Interviewer: The target is the glycine cleavage system H protein from Synechococcus sp.: MALIYPDNLRYFDSHEYVRLDGDIAVIGISAYAIDQLGDIVFLELPEVGSTIAIGASFGTVESVKAVEEVYAPVTGEIIERNEAALEAPEILNSDPYEQGWLLKVQLTGKPDLSDSYDAAQYQALVEGQ

The starting binder is a nanobody: EVQLVESGGGLVQPGGSLRLSCAASGFTFSSYNMSWVRQAPGKGLEWIGRINVKARPKYNPSLKSLVTISRDNSKNTLYLQMNSLRAEDTATYYCARVDILGVFNPYSIDNLDYWGQGTTVTVSS

Modelled complex:
Amino acid sequence: MALIYPDNLRYFDSHEYVRLDGDIAVIGISAYAIDQLGDIVFLELPEVGSTIAIGASFGTVESVKAVEEVYAPVTGEIIERNEAALEAPEILNSDPYEQGWLLKVQLTGKPDLSDSYDAAQYQALVEGQ
Amino acid sequence: EVQLVESGGGLVQPGGSLRLSCAASGFTFSSYNMSWVRQAPGKGLEWIGRINVKARPKYNPSLKSLVTISRDNSKNTLYLQMNSLRAEDTATYYCARVDILGVFNPYSIDNLDYWGQGTTVTVSS
């Protein structure tokens, strides 16, 4: 089954994505990251009201094979976290984008996405095309 | 086969500057993020930084003021400029290719799949 990389997202070397919905950034990890990790069994995410800073680790994703840190693609205040995914992390295996997002972050200005990739660029990097 | 060959090492006085080069062959250089790592005598590996395919660098915060990473895709060459060198910068300096496919931490040596043989820099008066 081919992995999907939605065109409305920006992707990062560490395999997080951002969807910009106005001044809100929706953050998750890509289908490629999930494919590499395997079955997701645990998520650790900061509480609503916390601030994340671009480039810093904000949480962890644990699979049967590995525990990996996830890195903040933007700076902002967490206004929502996906409680359904925290309770049932396997949602990420089924749908890392619509159901399996991780955080929604309130931006205070235009984020610096200059290090990010569009879907075609990201796919080429992770799949070699 | 993938080859990375560092050059430009040598003896330099404290406060001096040095530019290291890494000649890449055997792969499409412009399609890969690249990294520099160093190892002081008797010490572990220390990640210096990486430069992505868009030529945007990121650095180890403790070294950020001392180093500049650049690349010239037309020459398949990665560069490390070091300034204001100190005795503790004495090390073997390695060029490495970044493999983002298997490791999520972009600031780690765990995602480096091919390494050069290294070039030695000695900072001494």
């Amino acid at each position: 089954m081919a992995l999907i990389y939605p065109d409305n997202l920006r992707y990062f070397d560490s395999h997080e994505y951002v969807r910009l919905d106005g001044d809100i950034a929706v953050i998750g990890i890509s289908a490629y990251a999930i494919d590499q990790l395997g079955d997701i069994v645990f998520l650790e995410l900061p509480e609503v009201g916390s601030t994340i800073a671009i480039g810093a680790s904000f949480g962890t994703v644990e699979s049967v094979k590995a525990v990996e840190e996830v890195y903040a693609p933007v700076t902002g205040e967490i206004i929502e976290r996906n409680e359904a995914a925290l309770e049932a992390p396997e949602i990420l295996n089924s749908d890392p984008y619509e159901q399996g997002w991780l955080l929604k972050v309130q931006l205070t200005g235009k984020p610096d996405l200059s290090d990010s990739y569009d879907a075609a660029q990201y796919q080429a990097l992770v799949e070699g095309q | 086969e993938v080859q990375l060959v560092e050059s430009g090492g040598g003896l330099v006085q404290p406060g001096g500057s040095l530019r290291l080069s890494c000649a890449a062959s055997g792969f499409t250089f412009s399609s890969y993020n690249m990294s520099w790592v160093r190892q002081a005598p008797g010490k572990g590996l220390e990640w210096i930084g990486r430069i992505n395919v868009k030529a945007r660098p990121k650095y180890n915060p403790s070294l950020k003021s001392l180093v500049t990473i650049s690349r010239d895709n037309s020459k398949n060459t990665l560069y490390l400029q070091m300034n204001s060198l100190r005795a503790e910068d004495t090390a073997t300096y390695y060029c490495a290719r970044v493999d983002i496919l298997g490791v999520f931490n972009p600031y780690s040596i765990d995602n480096l799949d091919y390494w050069g043989q290294g070039t030695t820099v000695t900072v001494s008066s």

Where do they meet?

Designer: Binder loop CDR3 lies across target H15, Y32, A33, L37, E68, Y71, L125 and V126. CDR1 and CDR2 reach target D13, and CDR2 also meets S114 through Y117. Numbering is sequential along each chain, without an antibody scheme. All structures and binding effects here are computed, with no experimental test.

Interviewer: What comes of changing binder R to V at position 56 and D to N at position 99?

Designer: The variant ranks better and becomes the working design. V56 gives up arginine's hydrogen bond to target S114 but rests against both S114 and D115. Position 99 has no steady target contact either way. Since the changes come together, neither gets individual credit.

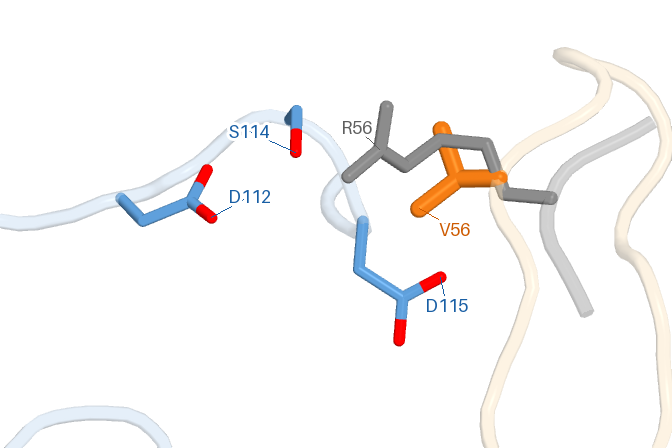
R to V at position 56, with the old side chain gray, the new orange, and target D112, S114 and D115 blue. These views use one predicted model apiece and draw its polar contacts as dashes; only those that persist from model to model count as bonds in the text.

Interviewer: And Y to S at position 107?

Designer: It ranks far worse. The tyrosine lies against target G55, and with serine the binder has no reliable placement. A broad ring may suit the backbone that glycine leaves exposed.

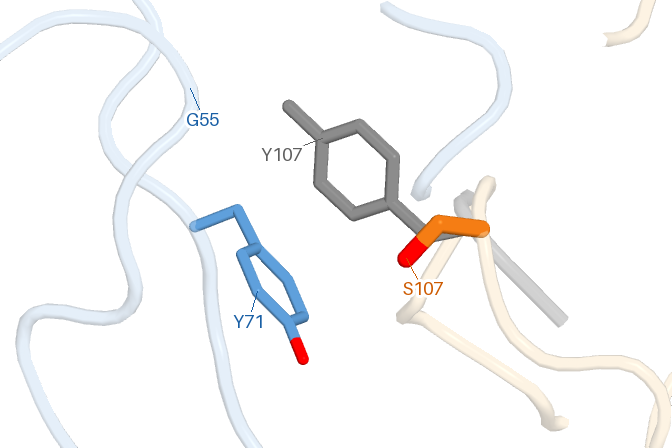
Y to S at position 107, with target G55 and Y71.

Interviewer: What about L to F at position 101?

Designer: The modelled interaction gets much weaker. Leucine touches target V126, whereas phenylalanine leaves the binding arrangement uncertain. Both are hydrophobic, so shape may be the problem.

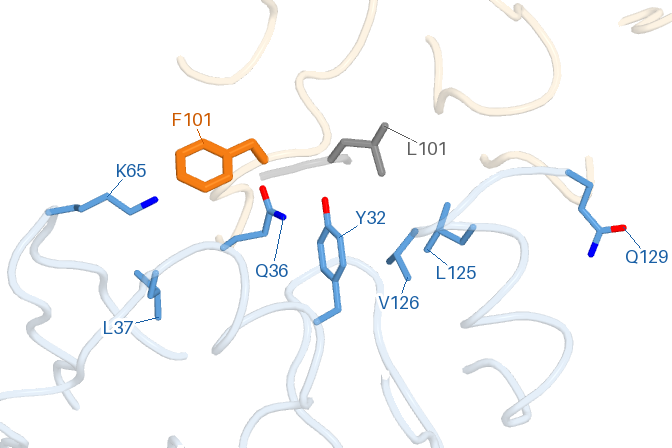
L to F at position 101, with target Y32, L37 and V126.

Interviewer: How does V to P at position 53 fare?

Designer: That variant ranks far worse. Valine sits against target L125; proline gives no dependable complex. Its constrained backbone might distort CDR2.

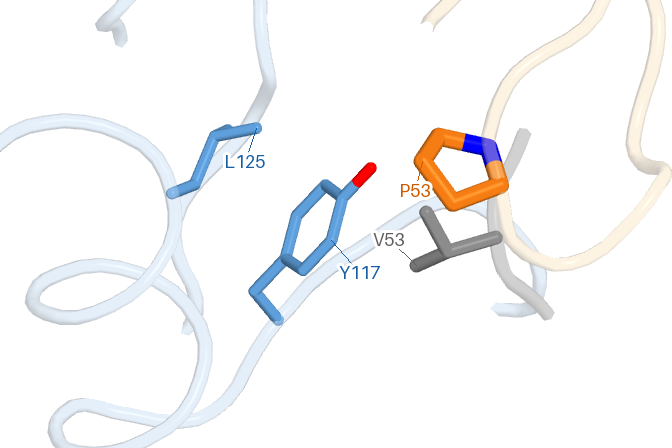
V to P at position 53, with target Y117 and L125.

Interviewer: And F to I at position 104?

Designer: The modelled interaction weakens sharply. Phenylalanine nestles among target H15, A33, L37 and E68. Isoleucine yields no convincing fit, perhaps because a shorter, branched chain cannot span that patch.

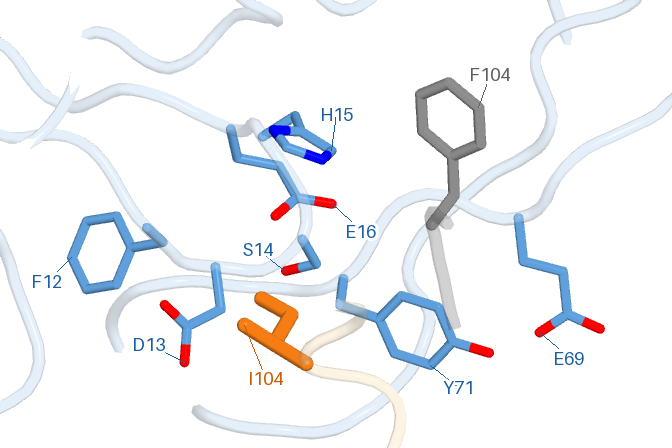
F to I at position 104, overlaid on the earlier pose, with target H15, E69 and Y71.

Interviewer: What does Y to V at position 107 do?

Designer: It ranks far worse. Replacing the ring that meets target G55 again leaves the placement uncertain. Apparently neither a small polar nor a small hydrophobic residue substitutes for it.

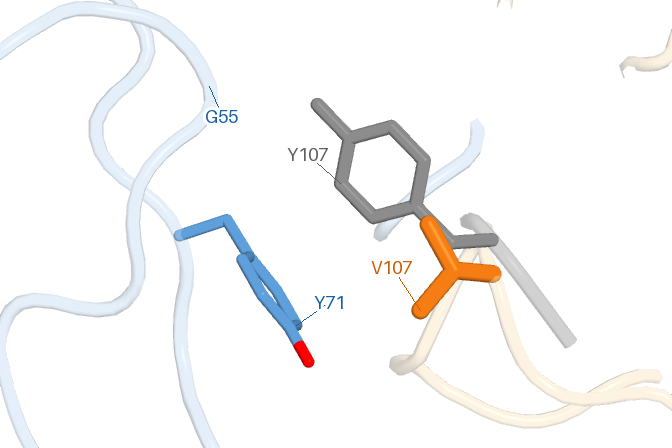
Y to V at position 107, with target G55 and Y71.

Interviewer: What about N to V at position 33?

Designer: The modelled interaction gets stronger, and V33, in CDR1, joins the working design. Asparagine hydrogen-bonds to target D13, while valine only grazes D13 and Y117. Binder V53 now meets target Y117, binder N52 shifts its hydrogen bond to target D115's backbone, and binder R50 loses its salt bridge to D115. The benefit may come from this resettling of neighbours.

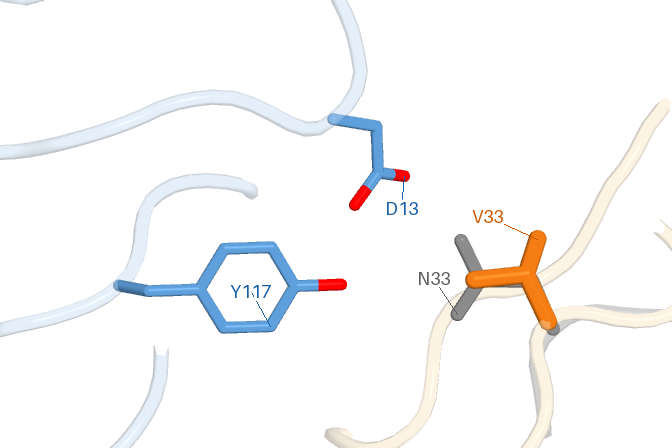
N to V at position 33, with target D13 and Y117.

Interviewer: And I to Y at position 100?

Designer: This ranks far worse. Tyrosine keeps the backbone hydrogen bond to target H15 and the contact with L125, but loses D13. Binder R50 regains its bridge to target D115, yet binder L101 leaves target V126, and binder P106 and Y107 leave target Y71. The larger ring may displace CDR3.

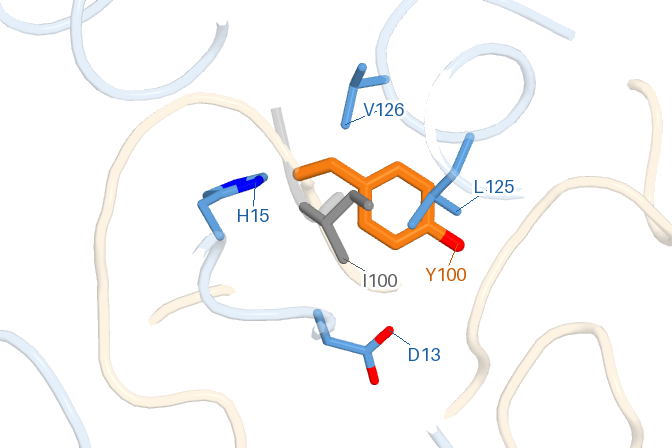
I to Y at position 100, with target D13, H15, L125 and V126.

Interviewer: How does V to Y at position 103 fare?

Designer: The modelled interaction becomes much weaker. Valine only brushes target D13 and H15, while tyrosine presses against H15, A33 and E68. However, binder P106 loses target S14 and binder Y107 loses target Y71, suggesting that added bulk here costs the loop its fit elsewhere.

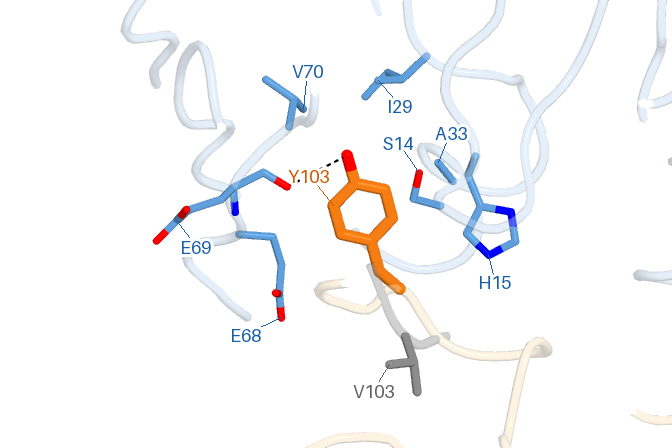
V to Y at position 103, with target H15, A33 and E68.

Interviewer: What about V to Q at position 103 with F to H at position 104?

Designer: The pair ranks far worse. Q103 reaches target E68, but H104 merely skims it, giving up phenylalanine's broad packing. Binder K54 loses a hydrogen bond to target S114's backbone and binder I100 loses target D13, though binder R50 bridges to target D115. Histidine may be too polar here, but its effect isn't isolated.

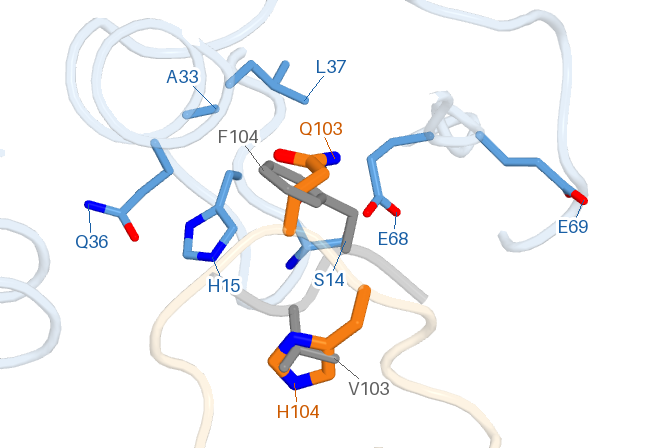
V to Q at position 103 and F to H at position 104, with target H15, A33, L37 and E68.

Interviewer: And F to W at position 104 with P to S at position 106?

Designer: Together they greatly weaken the modelled interaction. Tryptophan trades target H15 and L37 for I29, E69 and V70, and hydrogen-bonds to E69's backbone. Proline rests on target S14 and Y71, whereas serine hardly reaches S14. Binder N105 also loses its hydrogen bond to target Y71. Either change could be responsible.

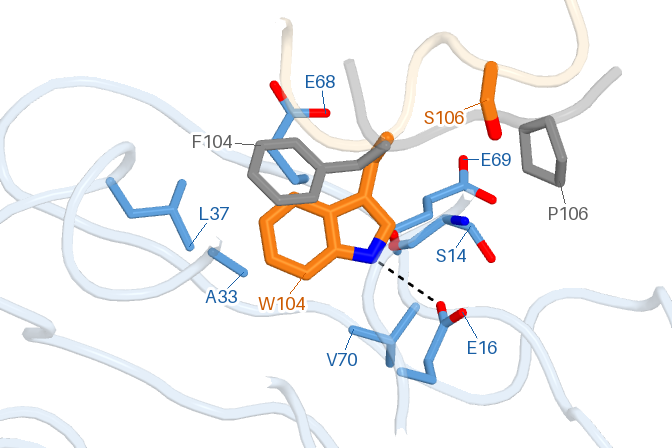
F to W at position 104 and P to S at position 106, with target S14, A33, E69 and V70.

Interviewer: What follows from S to F at position 31 with N to G at position 52?

Designer: The variant ranks far worse, with no trustworthy placement. Beforehand, binder S31's backbone hydrogen-bonds to target Q129, while binder N52 bonds to target D115's backbone and touches Y117. New bulk or the missing asparagine side chain could explain it.

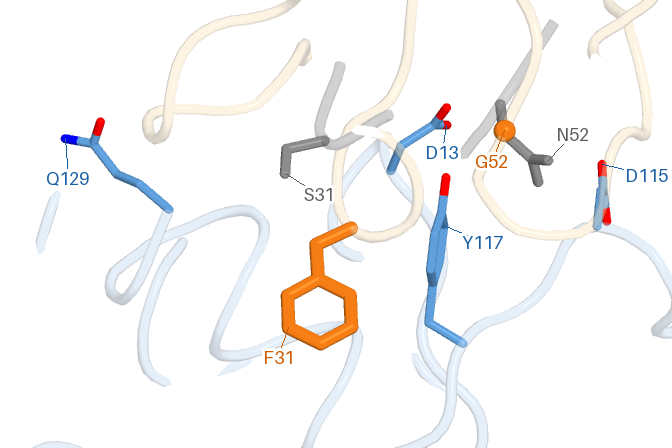
S to F at position 31 and N to G at position 52, with target D115, Y117 and Q129.

Interviewer: And V to S at position 103?

Designer: It ranks better, so the working design takes S103. Like valine, serine only brushes the target, around D13, S14 and H15. Binder Y107 gains a hydrogen bond to target G55's backbone, while binder R50 loses its salt bridge to target D13. A smaller residue may let CDR3 settle more comfortably.

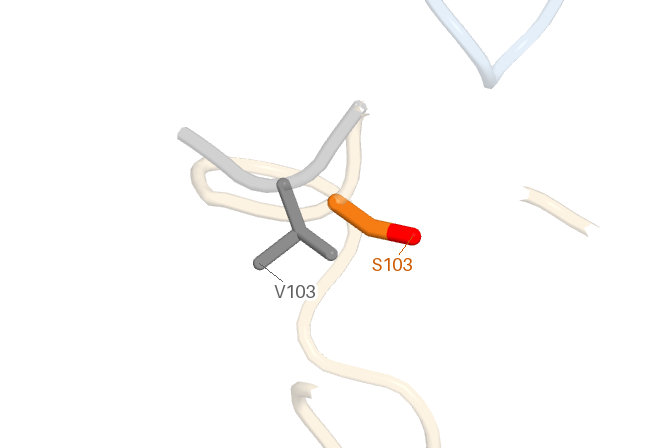
V to S at position 103, with no target residue close enough to draw.

Interviewer: What about I to G at position 100 with Y to R at position 107?

Designer: The modelled interaction gets far weaker, and the binder's position becomes uncertain. Isoleucine fits against target D13 and L125, while tyrosine lies against target G55 and Y71 and hydrogen-bonds to G55's backbone. Glycine offers no side chain for packing, and flexible, charged arginine may be a poor substitute for a ring. Their separate effects are unknown.

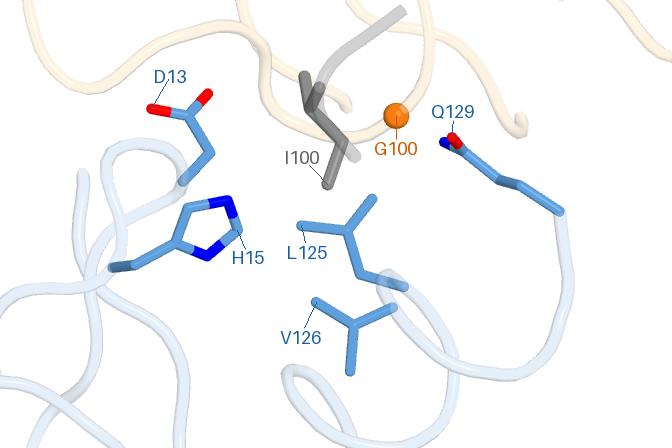
I to G at position 100, overlaid on the earlier pose, with target D13, H15 and L125.

Interviewer: What does R to K at position 50 do?

Designer: The ranking is essentially unchanged, and R50 stays in CDR2. Lysine forms a salt bridge with target D13, which arginine now scarcely reaches. The contacts don't explain why this brings no gain.

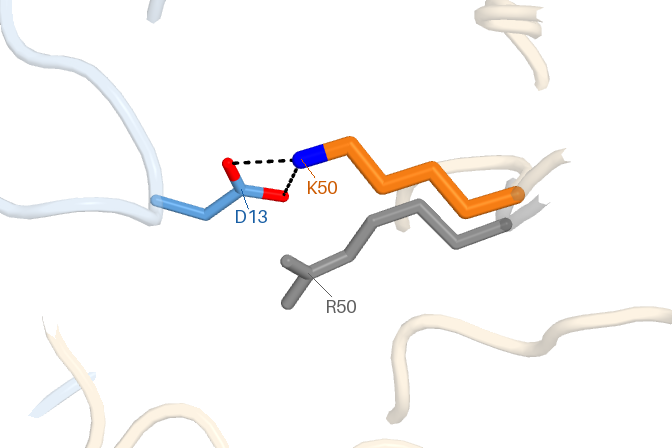
R to K at position 50, with target D13.

Interviewer: How does P to Y at position 106 fare?

Designer: It ranks far worse. Both residues rest against target S14 and Y71, so the contacts alone don't account for the drop. Proline restricts the backbone, and may hold this stretch of CDR3 in a shape that suits the target.

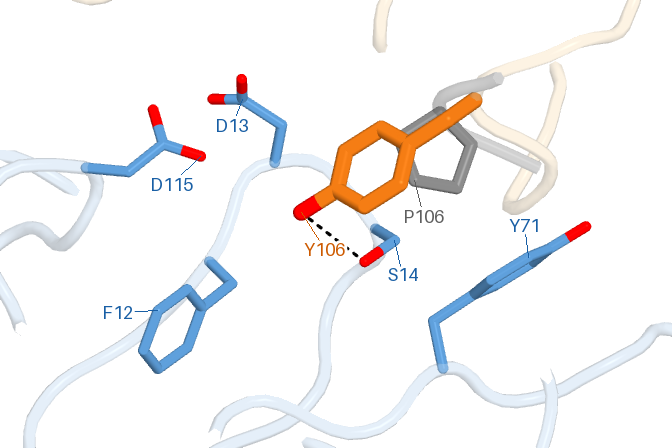
P to Y at position 106, with target D13, S14 and Y71.

Interviewer: And I to G at position 100 with L to F at position 101?

Designer: The modelled interaction weakens greatly, and no dependable complex emerges. In the working design, the backbones of these two residues hydrogen-bond to target H15 and Y32, while their side chains cover target D13, Y32, L125 and V126. Phenylalanine alone ranks far worse in an earlier variant, so it may be enough to explain this, leaving glycine's share unclear.

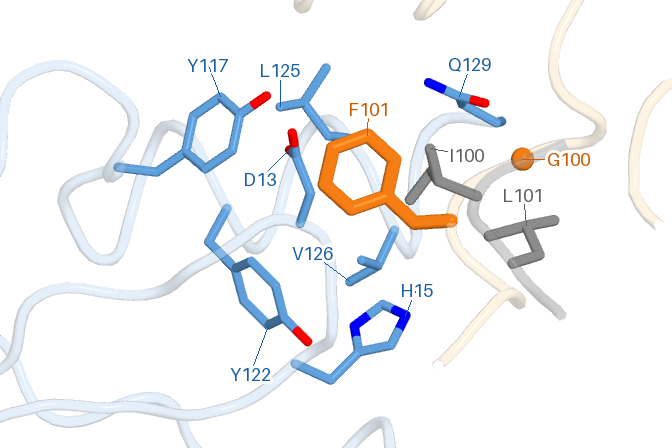
I to G at position 100 and L to F at position 101, with target D13, H15, L125 and V126.

Interviewer: Which design comes out best overall?

Designer: The one carrying V33, V56, N99 and S103. It ranks far better than the start, and its interface is predicted with confidence. Its sequence is: EVQLVESGGGLVQPGGSLRLSCAASGFTFSSYVMSWVRQAPGKGLEWIGRINVKAVPKYNPSLKSLVTISRDNSKNTLYLQMNSLRAEDTATYYCARVNILGSFNPYSIDNLDYWGQGTTVTVSS

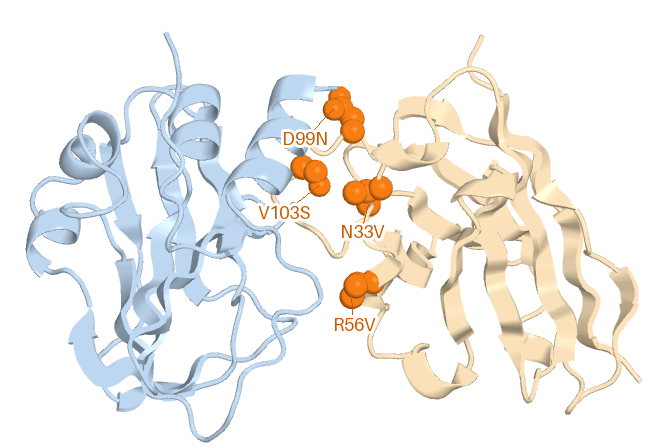
The whole final complex, with the target pale blue, the binder pale orange and the side chains that differ from the start as orange spheres.

Interviewer: So what does this target want from a binder?

Designer: The predictions favor a closely fitted, largely hydrophobic CDR3. That means aliphatic side chains at binder I100 and L101 against target L125 and V126, phenylalanine at 104 among target H15, A33, L37 and E68, proline at 106 over target S14 and Y71, and tyrosine at 107 against target G55 and Y71. Binder N105 adds a hydrogen bond to target Y71.

CDR2 supplies a second patch, with binder V53 and V56 packing along target S114 to Y117, binder N52 and K54 hydrogen-bonding to that stretch's backbone, and binder K58 pairing with target D115. Where the binder only skims the target, the predictions favor small residues: valine at 33 and serine at 103.

They disfavor aromatic rings at binder positions 100, 101, 103 and 106, proline at 53, and smaller non-aromatic replacements at 104 and 107. An extra salt bridge or more local packing is no guarantee of a better rank, especially when the rest of CDR3 loses its contacts.